# A nanobody against a DUF3168 protein

An arginine projects from a strand of the target, a DUF3168 domain-containing protein from Enterococcaceae, offering both a positive charge to pair with and a flat surface to lean on. The site around it mixes aromatic, aliphatic and charged side chains with a glycine-containing loop.

Target sequence: MKDKLSEVYDSLIRNEYISSTTKITESDEYRIKFYEYPSTGDKAGPMITIRPLKAQNDAYHGSDKELSIQFWYQIDVEGTYRTTIKQIQSEIKKEMKKMGFAQSDGGLDEYFSDTKRYVDARRYTGNTTIYDTEY

Starting nanobody: QVQLVQSGGGLVQAGGSLRLSCAASVRISKSVFMGWYRQAPGKQRELVADISRSGRAFYADSGKGRFTISRDNAKNTVYLQMNRLKPEDTAVYYCHALDILKRTDLAWGQGTQVTVSS

Predicted complex (target, then binder):
């Protein structure tokens, strides 16, 4: 059973702009992490953190044949160039929309002088049916 | 080391209002979201609302339109105003601080019971 968090990750790396800007040089890895970005992680380019905001439960039991599972994610993009960070978030929004997620209120859009990096954190909510979902 | 001290809560009739407060022991950096989770018996803890230091608020669907989160940065305090309370709002409410740059939870408050009688 493939969980939704892995599905979000896979969708992001299939996007050419996201994958090329977050690819770690001479590695099969990307600067895209779950829950937190490790302090020891690569920081040579844009960094993405995918954070679930809700423990996964069945969101609704409306009928015996179809159930909805509600998902809430925060996706943080951090890096040194503001325009690049904004373009990555624009691409993330497109990918999340394809998966049935809409950007919700909240989040953070700040510059941090200590690190000299921008952070654009956005939130996405959506439901999917049991027939289309793998855990 | 951040400490979160909660106040407010209690028993209220359906349709009533409560205000929860959460004070942080130190000034909270701008990378920190402060807000509220709740946990009803037999349920997992769920996000209710949070707010960035700049004032950008998020509301879960369960309280949208009825709950308002706000903060007073001078007092390092966040408030959750809960209006038109329903029995399904009954839960223990926990203040929470999350620092997205340090990538770890900063703190949880001790919890306060909110009980809404029908």

Every structure and every effect on binding described here is computed, and none is measured. Nanobody residues are numbered sequentially. Each step mutates the working design, meaning the best binder so far.

## CDR3 and CDR2 against the target's strands

Q: Is Leu98 to Tyr, in CDR3, an upgrade?

A: Yes, a predicted upgrade, and Tyr98 enters the working design. Leucine rests against target Arg51, and tyrosine keeps that contact while adding a hydrogen bond. A ring with a polar tip plausibly suits arginine's flat, charged end. Nearby, binder Ile100 shifts from target Leu108 to Asp76.

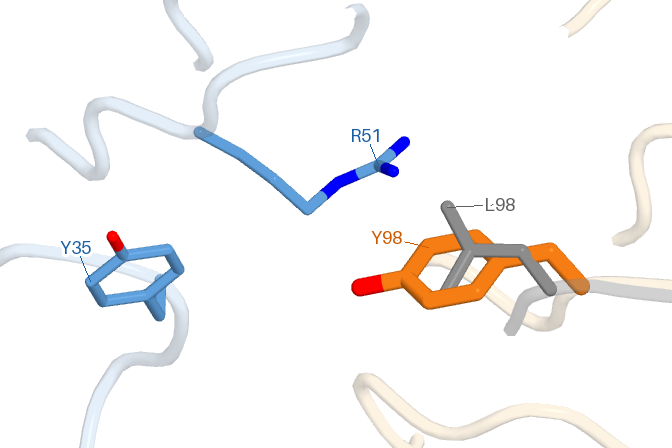
Leu98 to Tyr beside target Tyr35 and Arg51, with the old side chain gray, the new one orange and target residues blue. Here and below, any dashes link polar atoms that lie close in one sampled model; the text follows the consensus of the predictions, so the two can differ.

Q: How does Phe58 to Trp, in CDR2, affect recognition of the target?

A: Predicted recognition suffers, so Phe58 stays. Phenylalanine lies against target Trp72, Ser104, Asp105 and Arg123. Tryptophan gives up Ser104, and binder Leu47 and Ala60 both lose target Trp72. In this setting, the larger ring may disturb the neighbouring framework contacts.

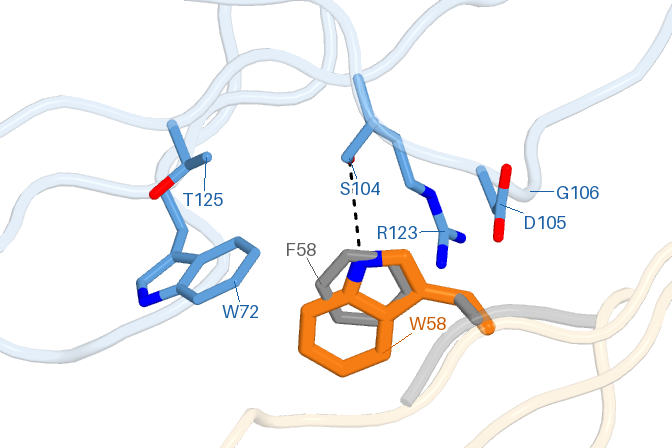
Phe58 to Trp near target Trp72, Ser104, Asp105 and Arg123.

Q: How does a variant combining Phe33 to Gln, Phe58 to Tyr and Ile100 to Thr compare with the working design?

A: Its predicted affinity falls far short, and it is dropped. The original residues, one in each CDR, touch target residues including Leu108, Trp72 and Asp76, respectively. The variant cannot be placed reliably on the target. All three mutations add polarity, but this step cannot separate their effects.

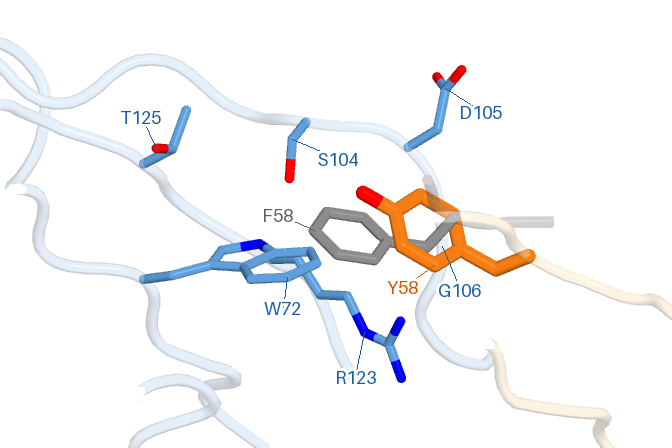
Phe58 to Tyr near target Trp72, Asp105 and Arg123.

Q: Is Asp50 to Trp, in CDR2, worth pursuing?

A: No, it is predicted to bind far worse. Asp50 forms a salt bridge with target Arg123, whereas the mutant has no dependable bound arrangement. Tryptophan removes the complementary charge and adds considerable bulk, and either could be responsible.

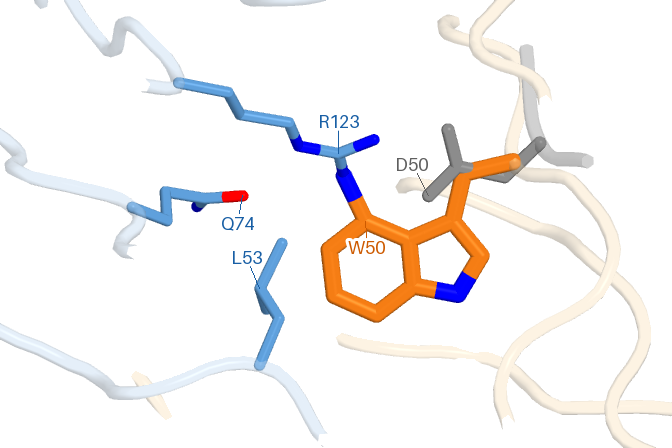
Asp50 to Trp beside target Leu53, Gln74 and Arg123.

Q: What does Ile100 to Met, in CDR3, do to affinity?

A: It sharply lowers predicted affinity. Isoleucine sits against target Asp76, but with methionine the binder's placement becomes uncertain. Both side chains are hydrophobic, so isoleucine's compact, branched shape may be what matters.

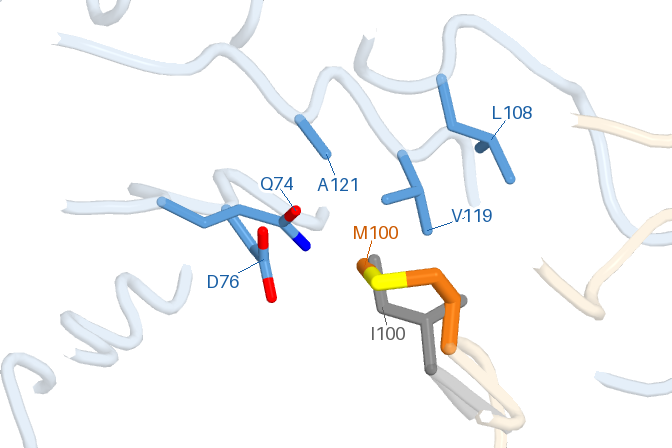
Ile100 to Met near target Asp76, Leu108 and Val119.

Q: Is the combination of Ser31 to Asp in CDR1 with Tyr98 to Val and Arg103 to Tyr in CDR3 an upgrade?

A: No, it is a large predicted downgrade. In the working design, Ser31 touches target Phe112, Tyr98 hydrogen-bonds to target Arg51, and Arg103 pairs with target Glu78. No trustworthy complex emerges for the variant. Making the binder more negative near an acidic patch could hurt, though no single mutation can be blamed.

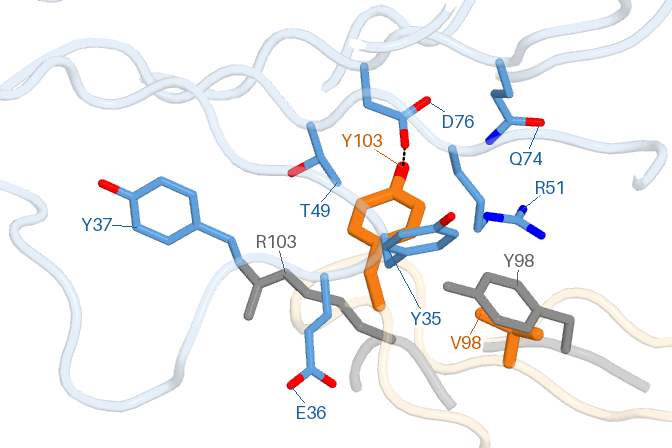
Arg103 to Tyr and Tyr98 to Val near target Glu36, Tyr37, Arg51 and Asp76.

## Around the glycine loop and target Phe112

Q: How does Phe58 to Tyr alone affect recognition?

A: Modelled recognition suffers badly. Phenylalanine fits among target Trp72, Ser104, Asp105 and Arg123, while the tyrosine variant cannot be positioned with confidence. The added hydroxyl may be poorly accommodated, but there are no reliable contacts to confirm this.

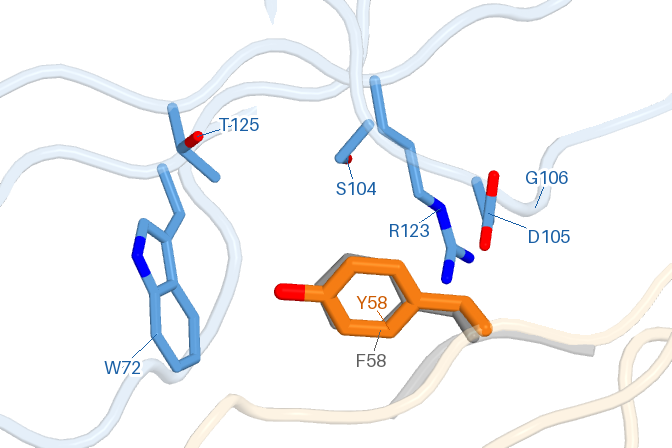
Phe58 to Tyr among target Trp72, Ser104, Asp105 and Arg123.

Q: How does Phe33 to Leu, in CDR1, compare with the working design?

A: It falls short in predicted affinity. The ring covers target Gln74, Gly107 and Leu108, which leucine only grazes. Binder Tyr98 also loses its hydrogen bond to target Arg51, although the binder's own Asp105 gains a salt bridge there. A broad ring probably fills this surface better.

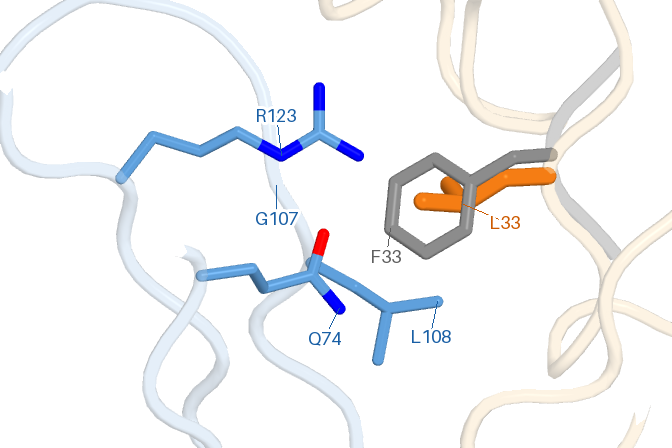
Phe33 to Leu beside target Gln74, Gly107, Leu108 and Arg123.

Q: Is Ser52 to Gly, in CDR2, worth pursuing?

A: No, it is expected to bind far worse. Serine only brushes target Gly107, so direct contact hardly explains why the mutant lacks a convincing bound position. Glycine may make the loop too flexible.

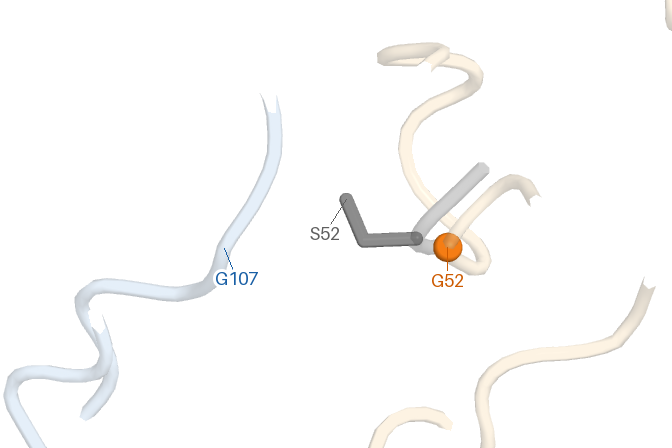
Ser52 to Gly beside target Gly107.

Q: What does Ser31 to Lys, in CDR1, do to affinity?

A: It greatly lowers computed affinity, so the working design still carries only Leu98 to Tyr. Both serine and lysine touch target Phe112, and elsewhere binder Arg56 stops resting against target Gly106. These modest differences do not explain so large a drop.

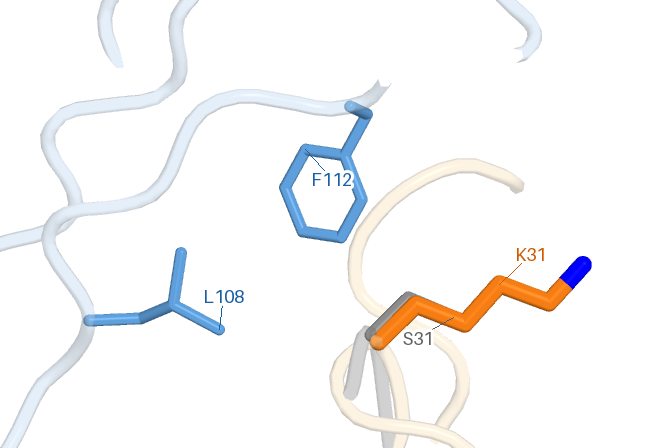
Ser31 to Lys near target Leu108 and Phe112.

## The target's acidic patches

Q: Is Arg103 to Lys, in CDR3, an upgrade?

A: Yes, a predicted upgrade, and Lys103 is carried forward. Arginine touches target Glu36 and Tyr37 and pairs with Glu78. Lysine touches target Glu36 and Thr49 and pairs with Asp76. The positive charge survives, and the slimmer side chain may fit this acidic patch more easily.

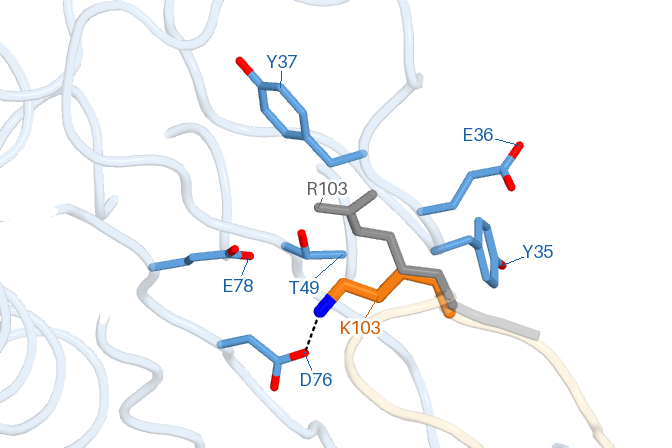
Arg103 to Lys near target Glu36, Tyr37, Thr49, Asp76 and Glu78.

Q: How do Lys30 to Arg, Ser52 to Ile and Thr104 to His, one in each CDR, together affect recognition?

A: Predicted recognition improves, and all three are kept. Arg30 preserves lysine's salt bridge to target Glu110, hydrogen bond to the Tyr111 backbone and contact with Phe112. Ile52 makes no lasting contact, while His104 reaches target Glu36 where threonine had no stable partner. The binder's framework gains contacts through its Tyr37 and Gln44, while its Arg56 loses some at the glycine loop. The credit belongs to the set.

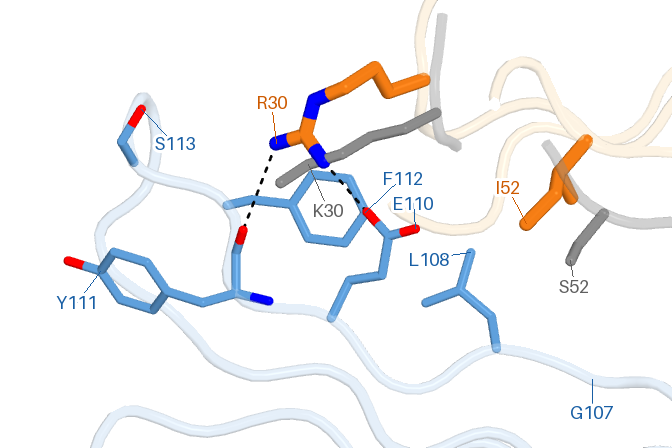
Lys30 to Arg and Ser52 to Ile near target Gly107, Leu108, Glu110, Tyr111 and Phe112.

## Aromatic and aliphatic contacts across the site

Q: How does Phe58 to Trp compare with the working design as it now stands?

A: It outperforms it in predicted affinity, and Trp58 is adopted. Tryptophan keeps phenylalanine's contacts with target Trp72, Asp105 and Gly106, adds Arg123, and hydrogen-bonds to Ser104. Binder Leu47 again loses target Trp72, but this time binder Glu46 picks it up, and Ile52 reaches target Leu108. The same mutation lost earlier, so the intervening changes apparently alter how the larger ring settles.

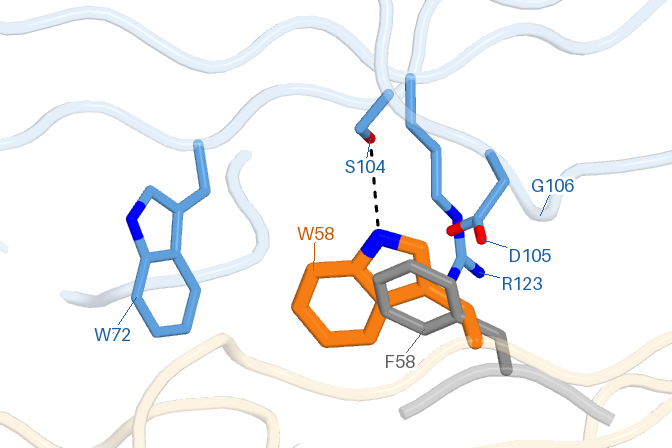
Phe58 to Trp among target Trp72, Ser104, Asp105, Gly106 and Arg123.

Q: Is Phe33 to Thr, in CDR1, worth pursuing?

A: No, it is predicted to bind far worse. Phenylalanine now lies against target Gly107, Leu108 and Arg123, whereas threonine holds no consistent contact. Binder Ile52 also loses target Leu108, and new hydrogen bonds to the glycine loop do not compensate. As with leucine, a smaller side chain seems unable to replace the ring.

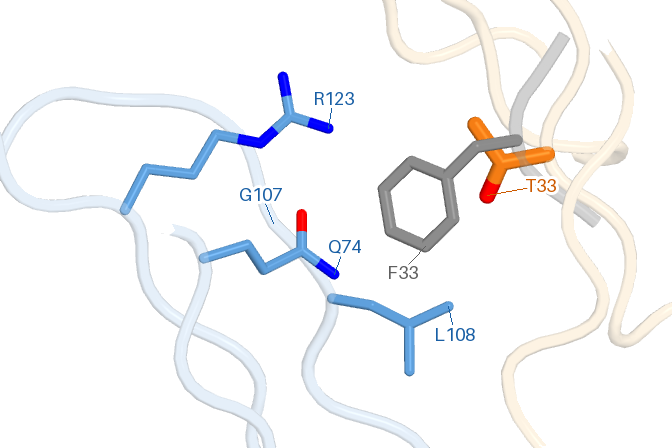
Phe33 to Thr beside target Gln74, Gly107, Leu108 and Arg123.

Q: What does Tyr98 to Asn, in CDR3, do to affinity?

A: It lowers predicted affinity, so Tyr98 stays. Tyrosine, by now without its hydrogen bond, leans on target Arg51, which asparagine scarcely reaches. Binder Ile100 also slips from target Asp76 and Val119 to Leu108. Tyrosine's advantage over both leucine and asparagine suggests that the ring's reach and surface matter.

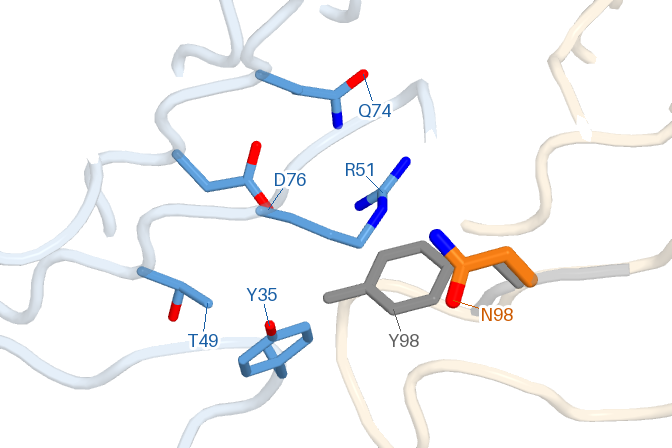
Tyr98 to Asn near target Tyr35, Arg51 and Asp76.

Q: Is Leu101 to Pro, in CDR3, an upgrade?

A: No, it is a large predicted downgrade, and Leu101 stays. Proline still touches target Phe112, but binder Arg30 loses its hold on target Glu110, Tyr111 and Phe112, while binder Val32 gains contacts nearby. Proline's constrained backbone may reshape CDR3 and displace the adjacent CDR1.

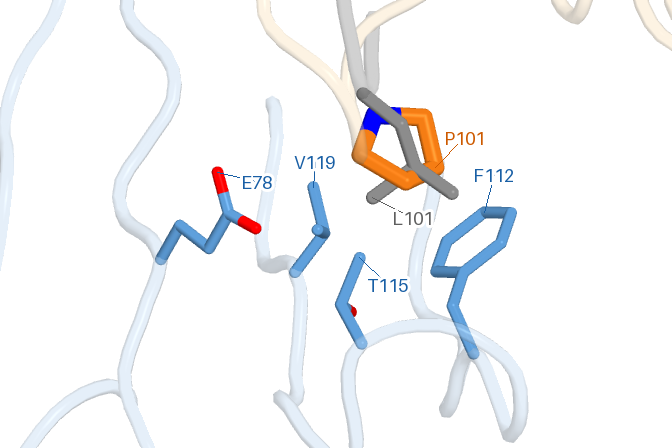
Leu101 to Pro near target Glu78, Phe112, Thr115 and Val119.

## The whole interface

The best design carries Lys30 to Arg, Ser52 to Ile, Phe58 to Trp, Leu98 to Tyr, Arg103 to Lys and Thr104 to His. It is predicted to bind far better than the starting nanobody, with a confidently modelled interface.

Final sequence: QVQLVQSGGGLVQAGGSLRLSCAASVRISRSVFMGWYRQAPGKQRELVADIIRSGRAWYADSGKGRFTISRDNAKNTVYLQMNRLKPEDTAVYYCHAYDILKKHDLAWGQGTQVTVSS

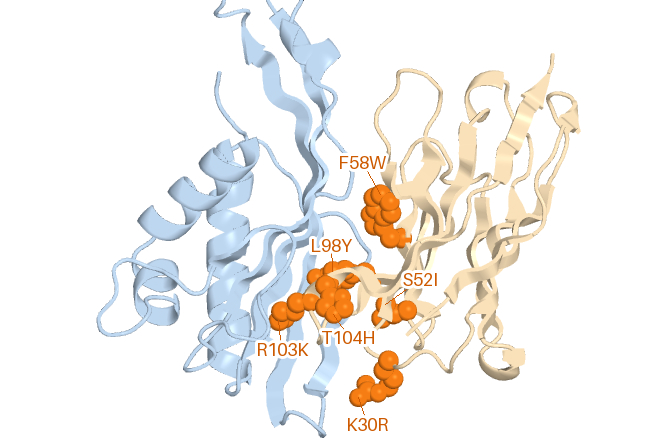
The final complex, with the target pale blue, the binder pale orange and the side chains that differ from the start as orange spheres.

The predictions favour aromatic rings at three binder positions: Phe33 over target Gly107 and Leu108, Tyr98 against target Arg51, and position 58 beside target Trp72 and Arg123. At 58, tryptophan beats phenylalanine only after other mutations are in place, so a rejected mutation can deserve another look.

They also favour complementary charges: Asp50 for target Arg123, a basic residue at 30 for target Glu110, and Lys103 for the acidic patch, where it ends up paired with target Glu78. Branched Ile100 and Leu101 supply hydrophobic contact with target Val119 and Phe112. Arg30, Ile52 and His104 are supported only as a group.

The predictions disfavour smaller side chains at 33 and 98, lysine at 31, tryptophan at 50, tyrosine at 58 and methionine at 100. They also warn against glycine at 52 and proline at 101, both of which may disturb the loops that hold these contacts in place.